# Side-chain chemistry at the interface of a minibinder and an Hpt domain

The site considered here, on an Hpt domain-containing protein from Dyella sp., is a mostly helical surface where hydrocarbon side chains lie among charged ones. A binder must cover the apolar groups while accommodating polar neighbours that would otherwise be satisfied by water. Our starting design, a 90-residue minibinder, meets this surface with two helices.

Target sequence: MSPTNVNPASFARSAEVRKIFIRSCEADLRAILHAWEQQDKDDLLKRLHALKGALIVFRAGDAAALCEQFEEDLRKHSLPACEGALLQLDRALRDLIDSYQ

Starting binder: SKEEARKKLEKKFKKLIKELIEFYEEIEEEWDKEEEKLIKKAKKKGKKDPDGKYELHDFKSDRGDAMRFLMKLFAQVFQRFLEELREIER

The two are predicted to dock like this:
């Protein structure tokens, strides 16, 4: 799915909703990095699937596409071969989180 | 007073839920429009258009993931309300 990227003003209505989203993204990023460190591929896929749902709701389409790419890479390749996808997602999520500050 | 604090919390919670419902309705309208476009696209590619049906299937799956997050969002708001209420009751 490729939902149209939109600027935050078109979907964000209150600071409270944005804070909940950002906290969820921060928690998901921590869980993903932890699952990576533990080399737990199944947990990684579970966490990426859940994160993709949140990113779709908040119309962060570029980050959602990176989640999907990372999921596809994990299904096709070994964990070490997927480090590039992890780093791209990590950067995109940190940029997204910072843009809401 | 505890009664005054409860009323302020109730007003805050009601406002937040109304905002979340409006947010949900806006997103749902957008997804309905996109789904309608994908249905039309699948029909136009002909009777044997597995690509069009596949795009629609993937979109519905993603929409389901998004709906699960929305339910989690509502649940988190409700849990926060309960936590704050317990703090007032102490």
């Amino acid at each position: 799915m490729s939902p149209t990227n939109v600027n935050p003003a078109s979907f964000a209505r209150s600071a409270e909703v944005r804070k909940i989203f950002i906290r969820s993204c921060e928690a998901d990023l921590r869980a993903i990095l932890h699952a990576w460190e533990q080399q737990d591929k199944d947990d990684l896929l579970k966490r990426l699937h859940a994160l993709k749902g949140a990113l779709i709701v908040f119309r962060a389409g570029d980050a959602a596409a990176l989640c999907e790419q990372f999921e596809e890479d994990l299904r096709k390749h070994s964990l070490p071969a997927c480090e590039g996808a992890l780093l791209q997602l990590d950067r995109a999520l940190r940029d997204l989180i910072d843009s809401y500050q | 007073s505890k009664e005054e604090a409860r009323k302020k919390l109730e007003k805050k919670f009601k406002k937040l839920i109304k905002e979340l419902i409006e947010f949900y309705e806006e997103i749902e309208e957008e997804w309905d429009k996109e789904e309608e476009k994908l249905i039309k696209k699948a029909k136009k590619k002909g009777k044997k258009d597995p690509d069009g049906k596949y795009e629609l299937h993937d979109f519905k799956s993603d929409r389901g993931d998004a709906m699960r997050f929305l339910m989690k969002l509502f649940a988190q708001v409700f849990q926060r309300f309960l936590e704050e209420l317990r703090e007032i009751e102490r």

All structures and binding outcomes are computational predictions, untested by experiment. Each design is made from, and compared with, the best one so far, called the incumbent. Mutations always refer to the binder.

## Around the target's Glu16, Val17 and Ile20

L73V is likely a wash. Leu73, on the binder's second helix, rests against the target's Ile20, and valine keeps that contact despite being a carbon shorter.

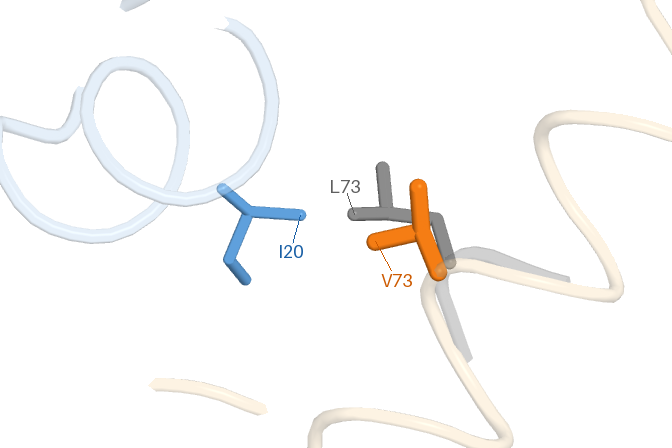
L73V beside the target's Ile20, with the old side chain in gray, the new one in orange and target residues in blue. Throughout, dashed lines are the polar contacts of just the one model drawn; only those that persist from model to model count as bonds in the text.

Our model estimates that L16I does not change binding. Both isomers lie against the target's Glu16 from the first helix, so the position of the branch seems unimportant here.

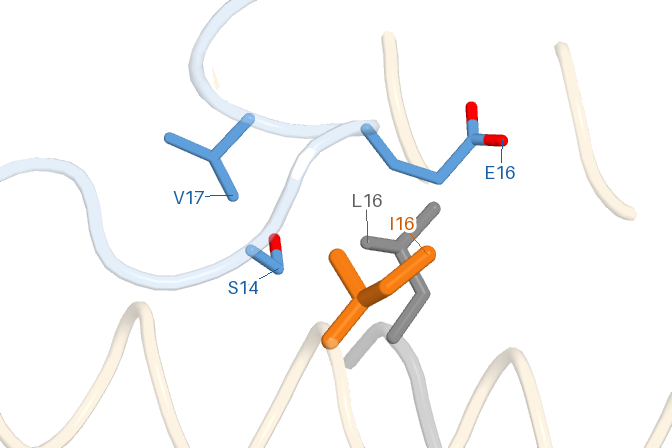
L16I with the target's Ser14, Glu16 and Val17.

Introduced into this binder, L20K/E26V is a large predicted setback, and the complex can no longer be modelled reliably. Leu20 had covered the target's Val17, while Glu26 formed a salt bridge with its Arg13. Placing a charge against hydrocarbon could be costly, as could losing the ion pair, but this design cannot separate the two.

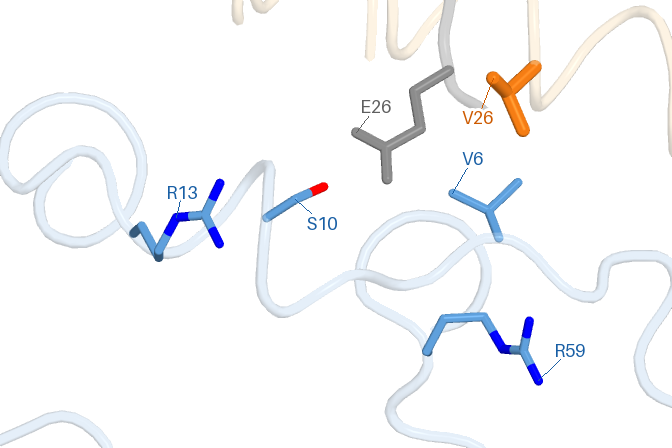
E26V with the target's Val6, Ser10, Arg13 and Arg59.

## The binder's terminus and the surface around the target's Val57

The S1N variant is predicted to bind much like the incumbent. Neither serine nor asparagine at the binder's first position makes lasting contact with the target.

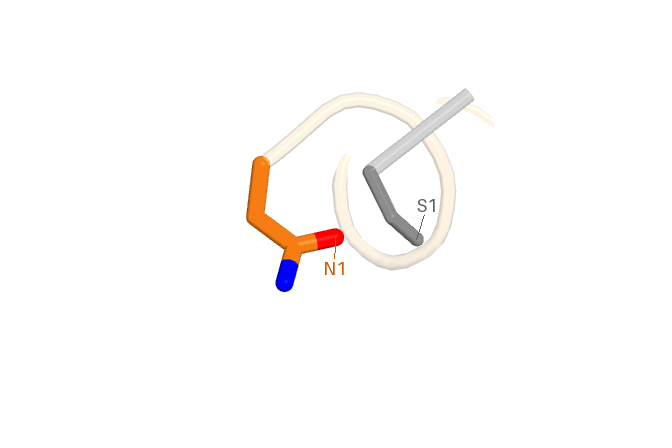
S1N, with no target residue near enough to draw.

The F69L substitution sharply reduces predicted affinity. Phe69, on the second helix, spans the target's Gly53, Ala54, Val57 and Phe58, whereas the leucine variant finds no dependable binding mode. Glycine and alanine leave room on a helix surface, which a broad, flat ring probably fills better than a branched chain.

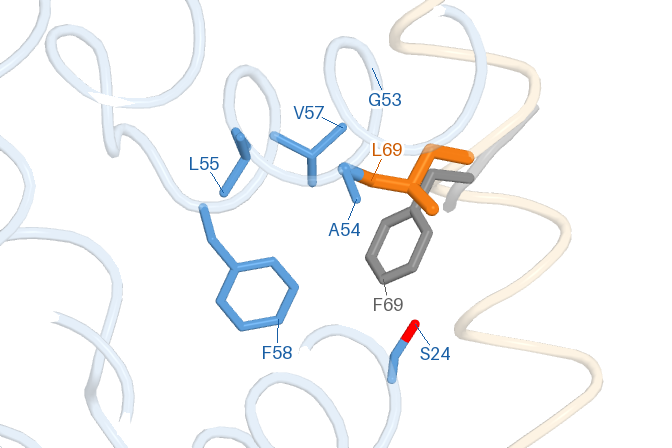
F69L with the target's Ser24, Gly53, Ala54, Val57 and Phe58.

F59V is likely neutral. The binder's Phe59 touches the target's Met1, and valine gives up that contact. Chain ends are often mobile, which may explain why covering this one is worth little.

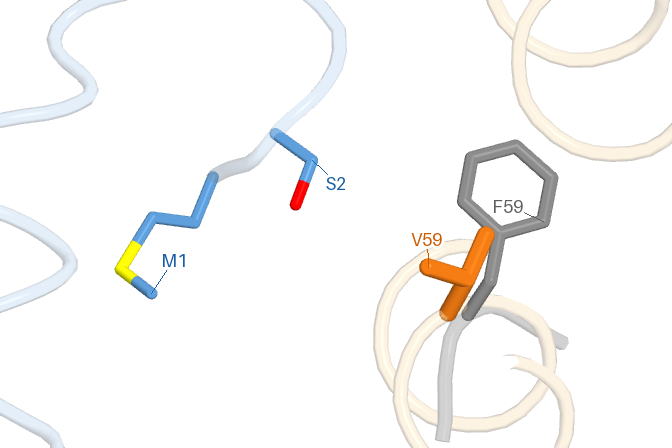
F59V near the target's Met1 and Ser2.

Our model estimates that E30R/A66R greatly diminishes binding, leaving the binder's placement uncertain. Glu30 had paired with the target's Arg59, and Ala66 sat against its Ile56. One arginine brings like charges together and the other puts a long, charged chain where a methyl group fitted, so either could be responsible.

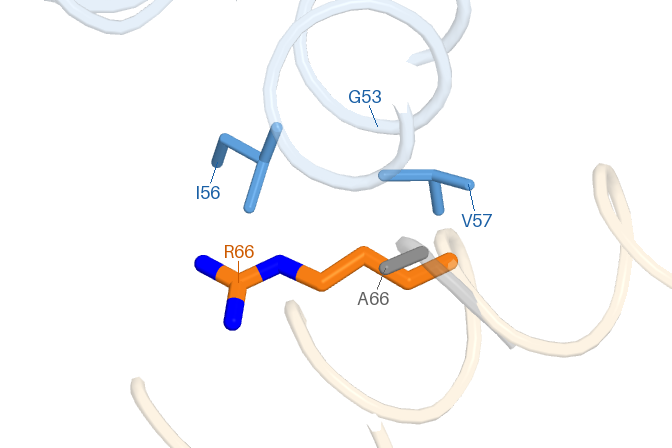
A66R with the target's Gly53, Ile56 and Val57.

Introduced alone, E26Q is a neutral change for predicted binding. Glutamine loses the salt bridge to the target's Arg13, while one appears between the binder's Asp65 and the target's Lys52. The Arg13 pairing thus seems dispensable, which shifts suspicion in L20K/E26V toward the lysine, although valine at 26 remains untested by itself.

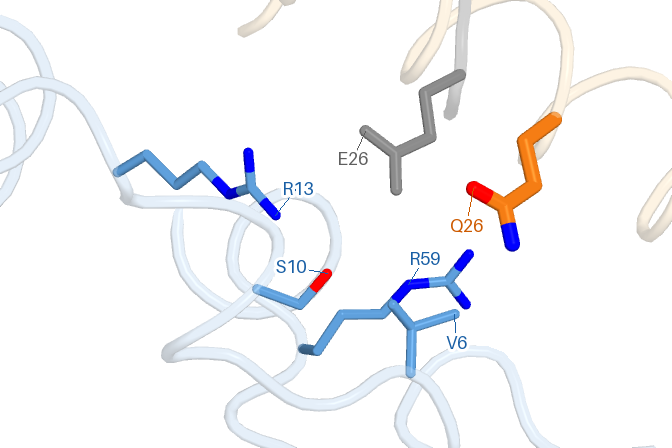
E26Q with the target's Val6, Ser10, Arg13 and Arg59.

The L70I variant is no different from the incumbent in computed binding. Isoleucine preserves the contact of Leu70 with the target's Val57, suggesting that either aliphatic shape serves.

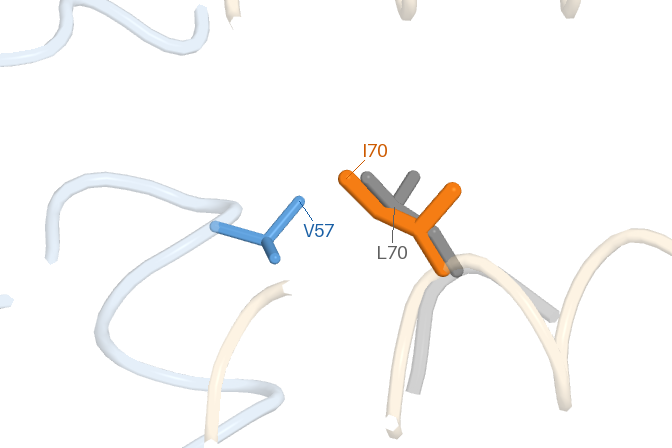
L70I beside the target's Val57.

The F69Q substitution severely reduces predicted affinity. No credible complex emerges once an amide replaces the ring over the target's Gly53, Ala54, Val57 and Phe58. Glutamine lacks the broad face, as leucine does, and also brings polar atoms that this patch is poorly equipped to satisfy.

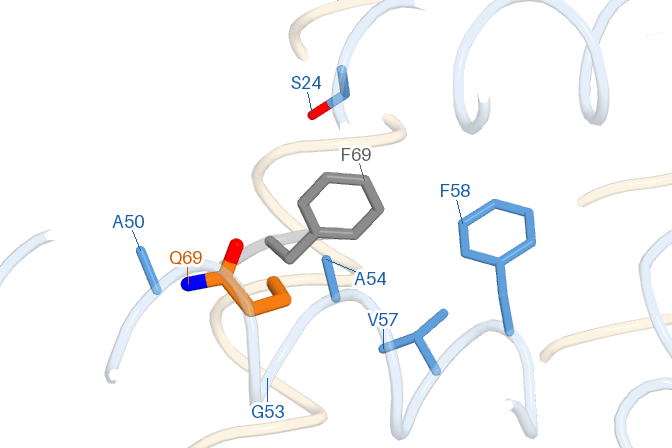
F69Q with the target's Ser24, Ala50, Gly53, Ala54, Val57 and Phe58.

D62V/F69I is likely a major setback, and its docking is unresolved. Asp62 had formed a salt bridge with the target's Lys52, hydrogen-bonded to the backbone of its Met1 and touched its Ile56, although it lay near the like-charged Glu68. Valine cannot make those polar bonds. Losing the ring at 69 might suffice, however, so the importance of Asp62 stays open.

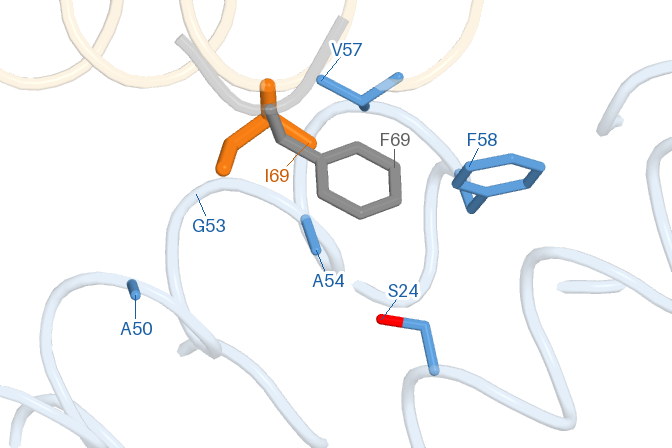
F69I with the target's Ser24, Ala50, Gly53, Ala54, Val57 and Phe58.

## The target's His49 and Arg59 borders

Our model estimates that I27W leaves binding about the same. Ile27, on the first helix, leans on the target's Val57, whereas tryptophan only grazes Ile56, Val57 and Arg59. The extra bulk apparently finds no close fit.

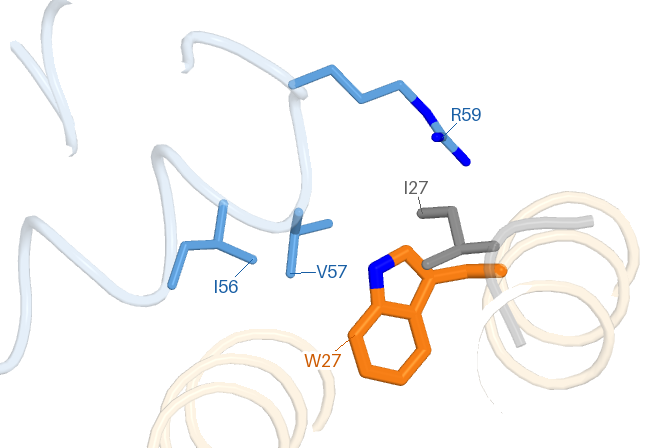
I27W with the target's Ile56, Val57 and Arg59.

Introduced into this binder, D65P is predicted to be neutral. Proline stays against the target's His49 but loses the hydrogen bond that Asp65 made to it. That bond appears unnecessary, though proline's tendency to distort helices warrants caution. The starting design remains the incumbent.

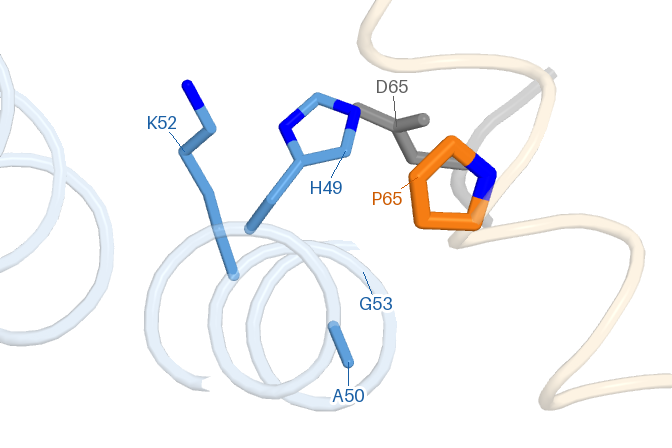
D65P with the target's His49, Ala50, Lys52 and Gly53.

The F23Y variant is a stronger predicted binder than the incumbent, and replaces it. Phe23, on the first helix, contacted the target's Phe11, Val57 and Phe58. Tyrosine keeps the first two, exchanges Phe58 for Arg59, and hydrogen-bonds to both Arg59 and the Val57 backbone. The hydroxyl probably helps by finding polar partners where the target's helix ends, while the ring still covers hydrocarbon.

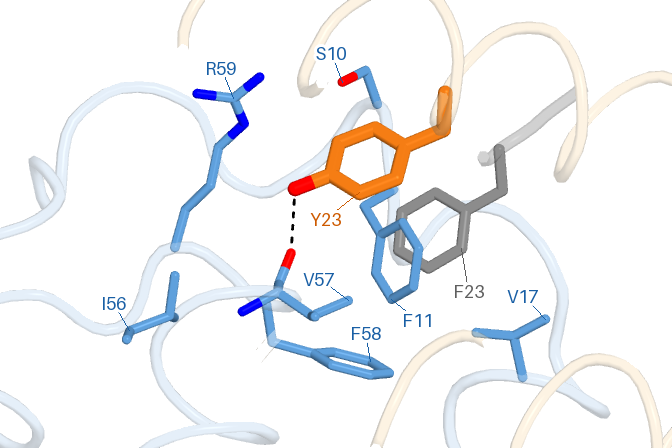
F23Y with the target's Phe11, Val57, Phe58 and Arg59.

The D65A/F69Y substitutions together enhance predicted affinity, and both are carried forward. Ala65 touches the target's His49 without a hydrogen bond, and the binder's Ser61 now bonds to that histidine. Tyr69 retains the target's Ala54, Val57 and Phe58 and reaches Ser24 in place of Gly53, while the binder's Tyr23 slips off Val57. The result fits a preference for an aromatic ring at 69, but neither mutation can be credited alone.

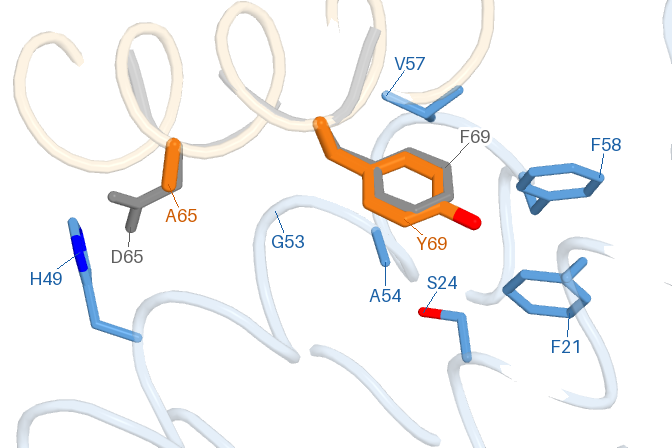
D65A/F69Y with the target's Ser24, His49, Gly53, Ala54, Val57 and Phe58.

## The binder's terminus and the target's Phe11 to Ile20 stretch

S1N, applied to the new incumbent, is likely a wash. The residue still stays clear of the target, and a new hydrogen bond between the binder's Asp62 and the target's His49 brings no evident benefit.

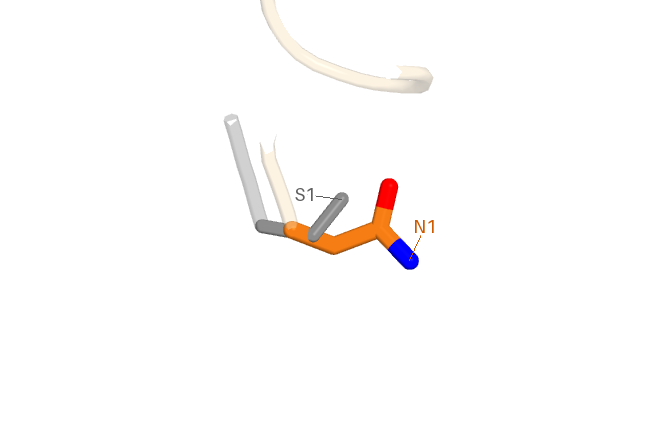
S1N, again with no target residue within drawing range.

Our model estimates that V77L boosts binding, and this design becomes the incumbent. Val77, on the second helix, only brushes the target's Val17 and Ile20, whereas leucine settles against both. Its longer reach plausibly closes a hydrophobic gap. Elsewhere, the binder's Tyr23 regains the target's Val57, while its Asp62 and Leu73 lose Ile56 and Val17 respectively.

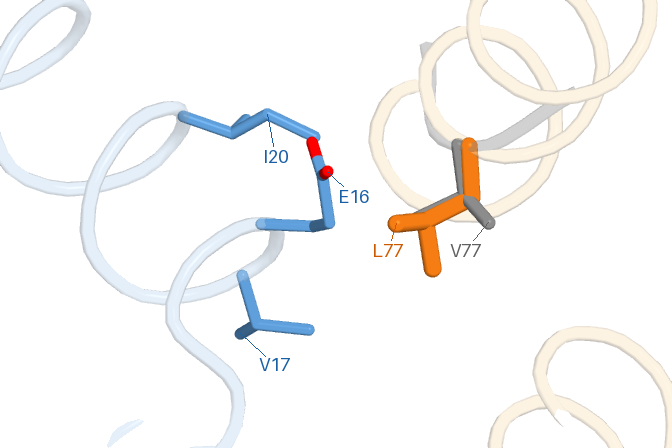
V77L with the target's Glu16, Val17 and Ile20.

Introduced into this binder, L20G is a neutral change in the prediction, and is not kept. Leu20 by now lies against the target's Phe11, which glycine scarcely reaches. If removing the side chain costs so little, any harm from lysine here more likely reflects added charge than lost packing, although the two were tried in different backgrounds.

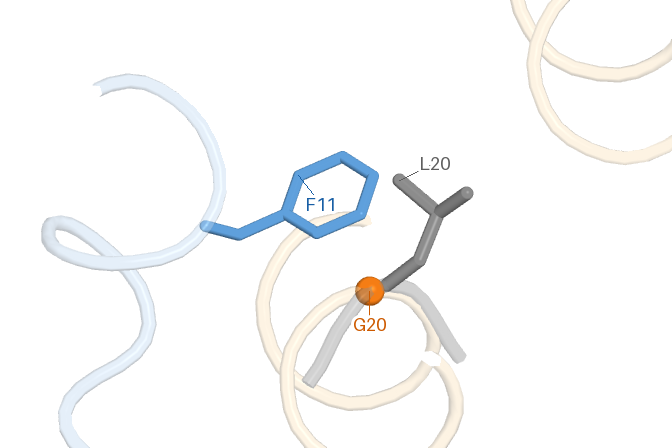
L20G beside the target's Phe11.

## What the target asks of a binder

The best design carries F23Y, D65A, F69Y and V77L. It is predicted to bind far better than the starting design, and its interface is modelled with confidence.

Final binder: SKEEARKKLEKKFKKLIKELIEYYEEIEEEWDKEEEKLIKKAKKKGKKDPDGKYELHDFKSDRGAAMRYLMKLFAQLFQRFLEELREIER

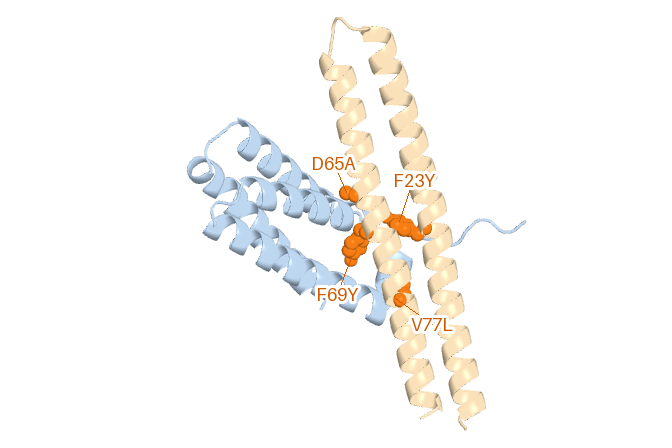
The final complex, with the target in pale blue, the binder in pale orange and side chains that differ from the start as orange spheres.

The predictions favor an aromatic ring at binder position 69, over the target's Ala54, Val57 and Phe58. They favor tyrosine at 23, where the ring covers the target's Phe11 and Val57 and the hydroxyl can bond to the Val57 backbone, and leucine at 77, long enough to meet the target's Val17 and Ile20. Alanine at 65 is supported only in combination with Tyr69. Binder positions 16, 27, 59, 70 and 73 tolerate the other hydrophobic side chains tried, without predicted gain.

The clearest thing to avoid is a non-aromatic residue at 69. With less certainty, because they were changed only in pairs, the predictions favor keeping binder position 20 uncharged and 66 small, and retaining acids at 30 and 62 opposite the target's Arg59 and Lys52.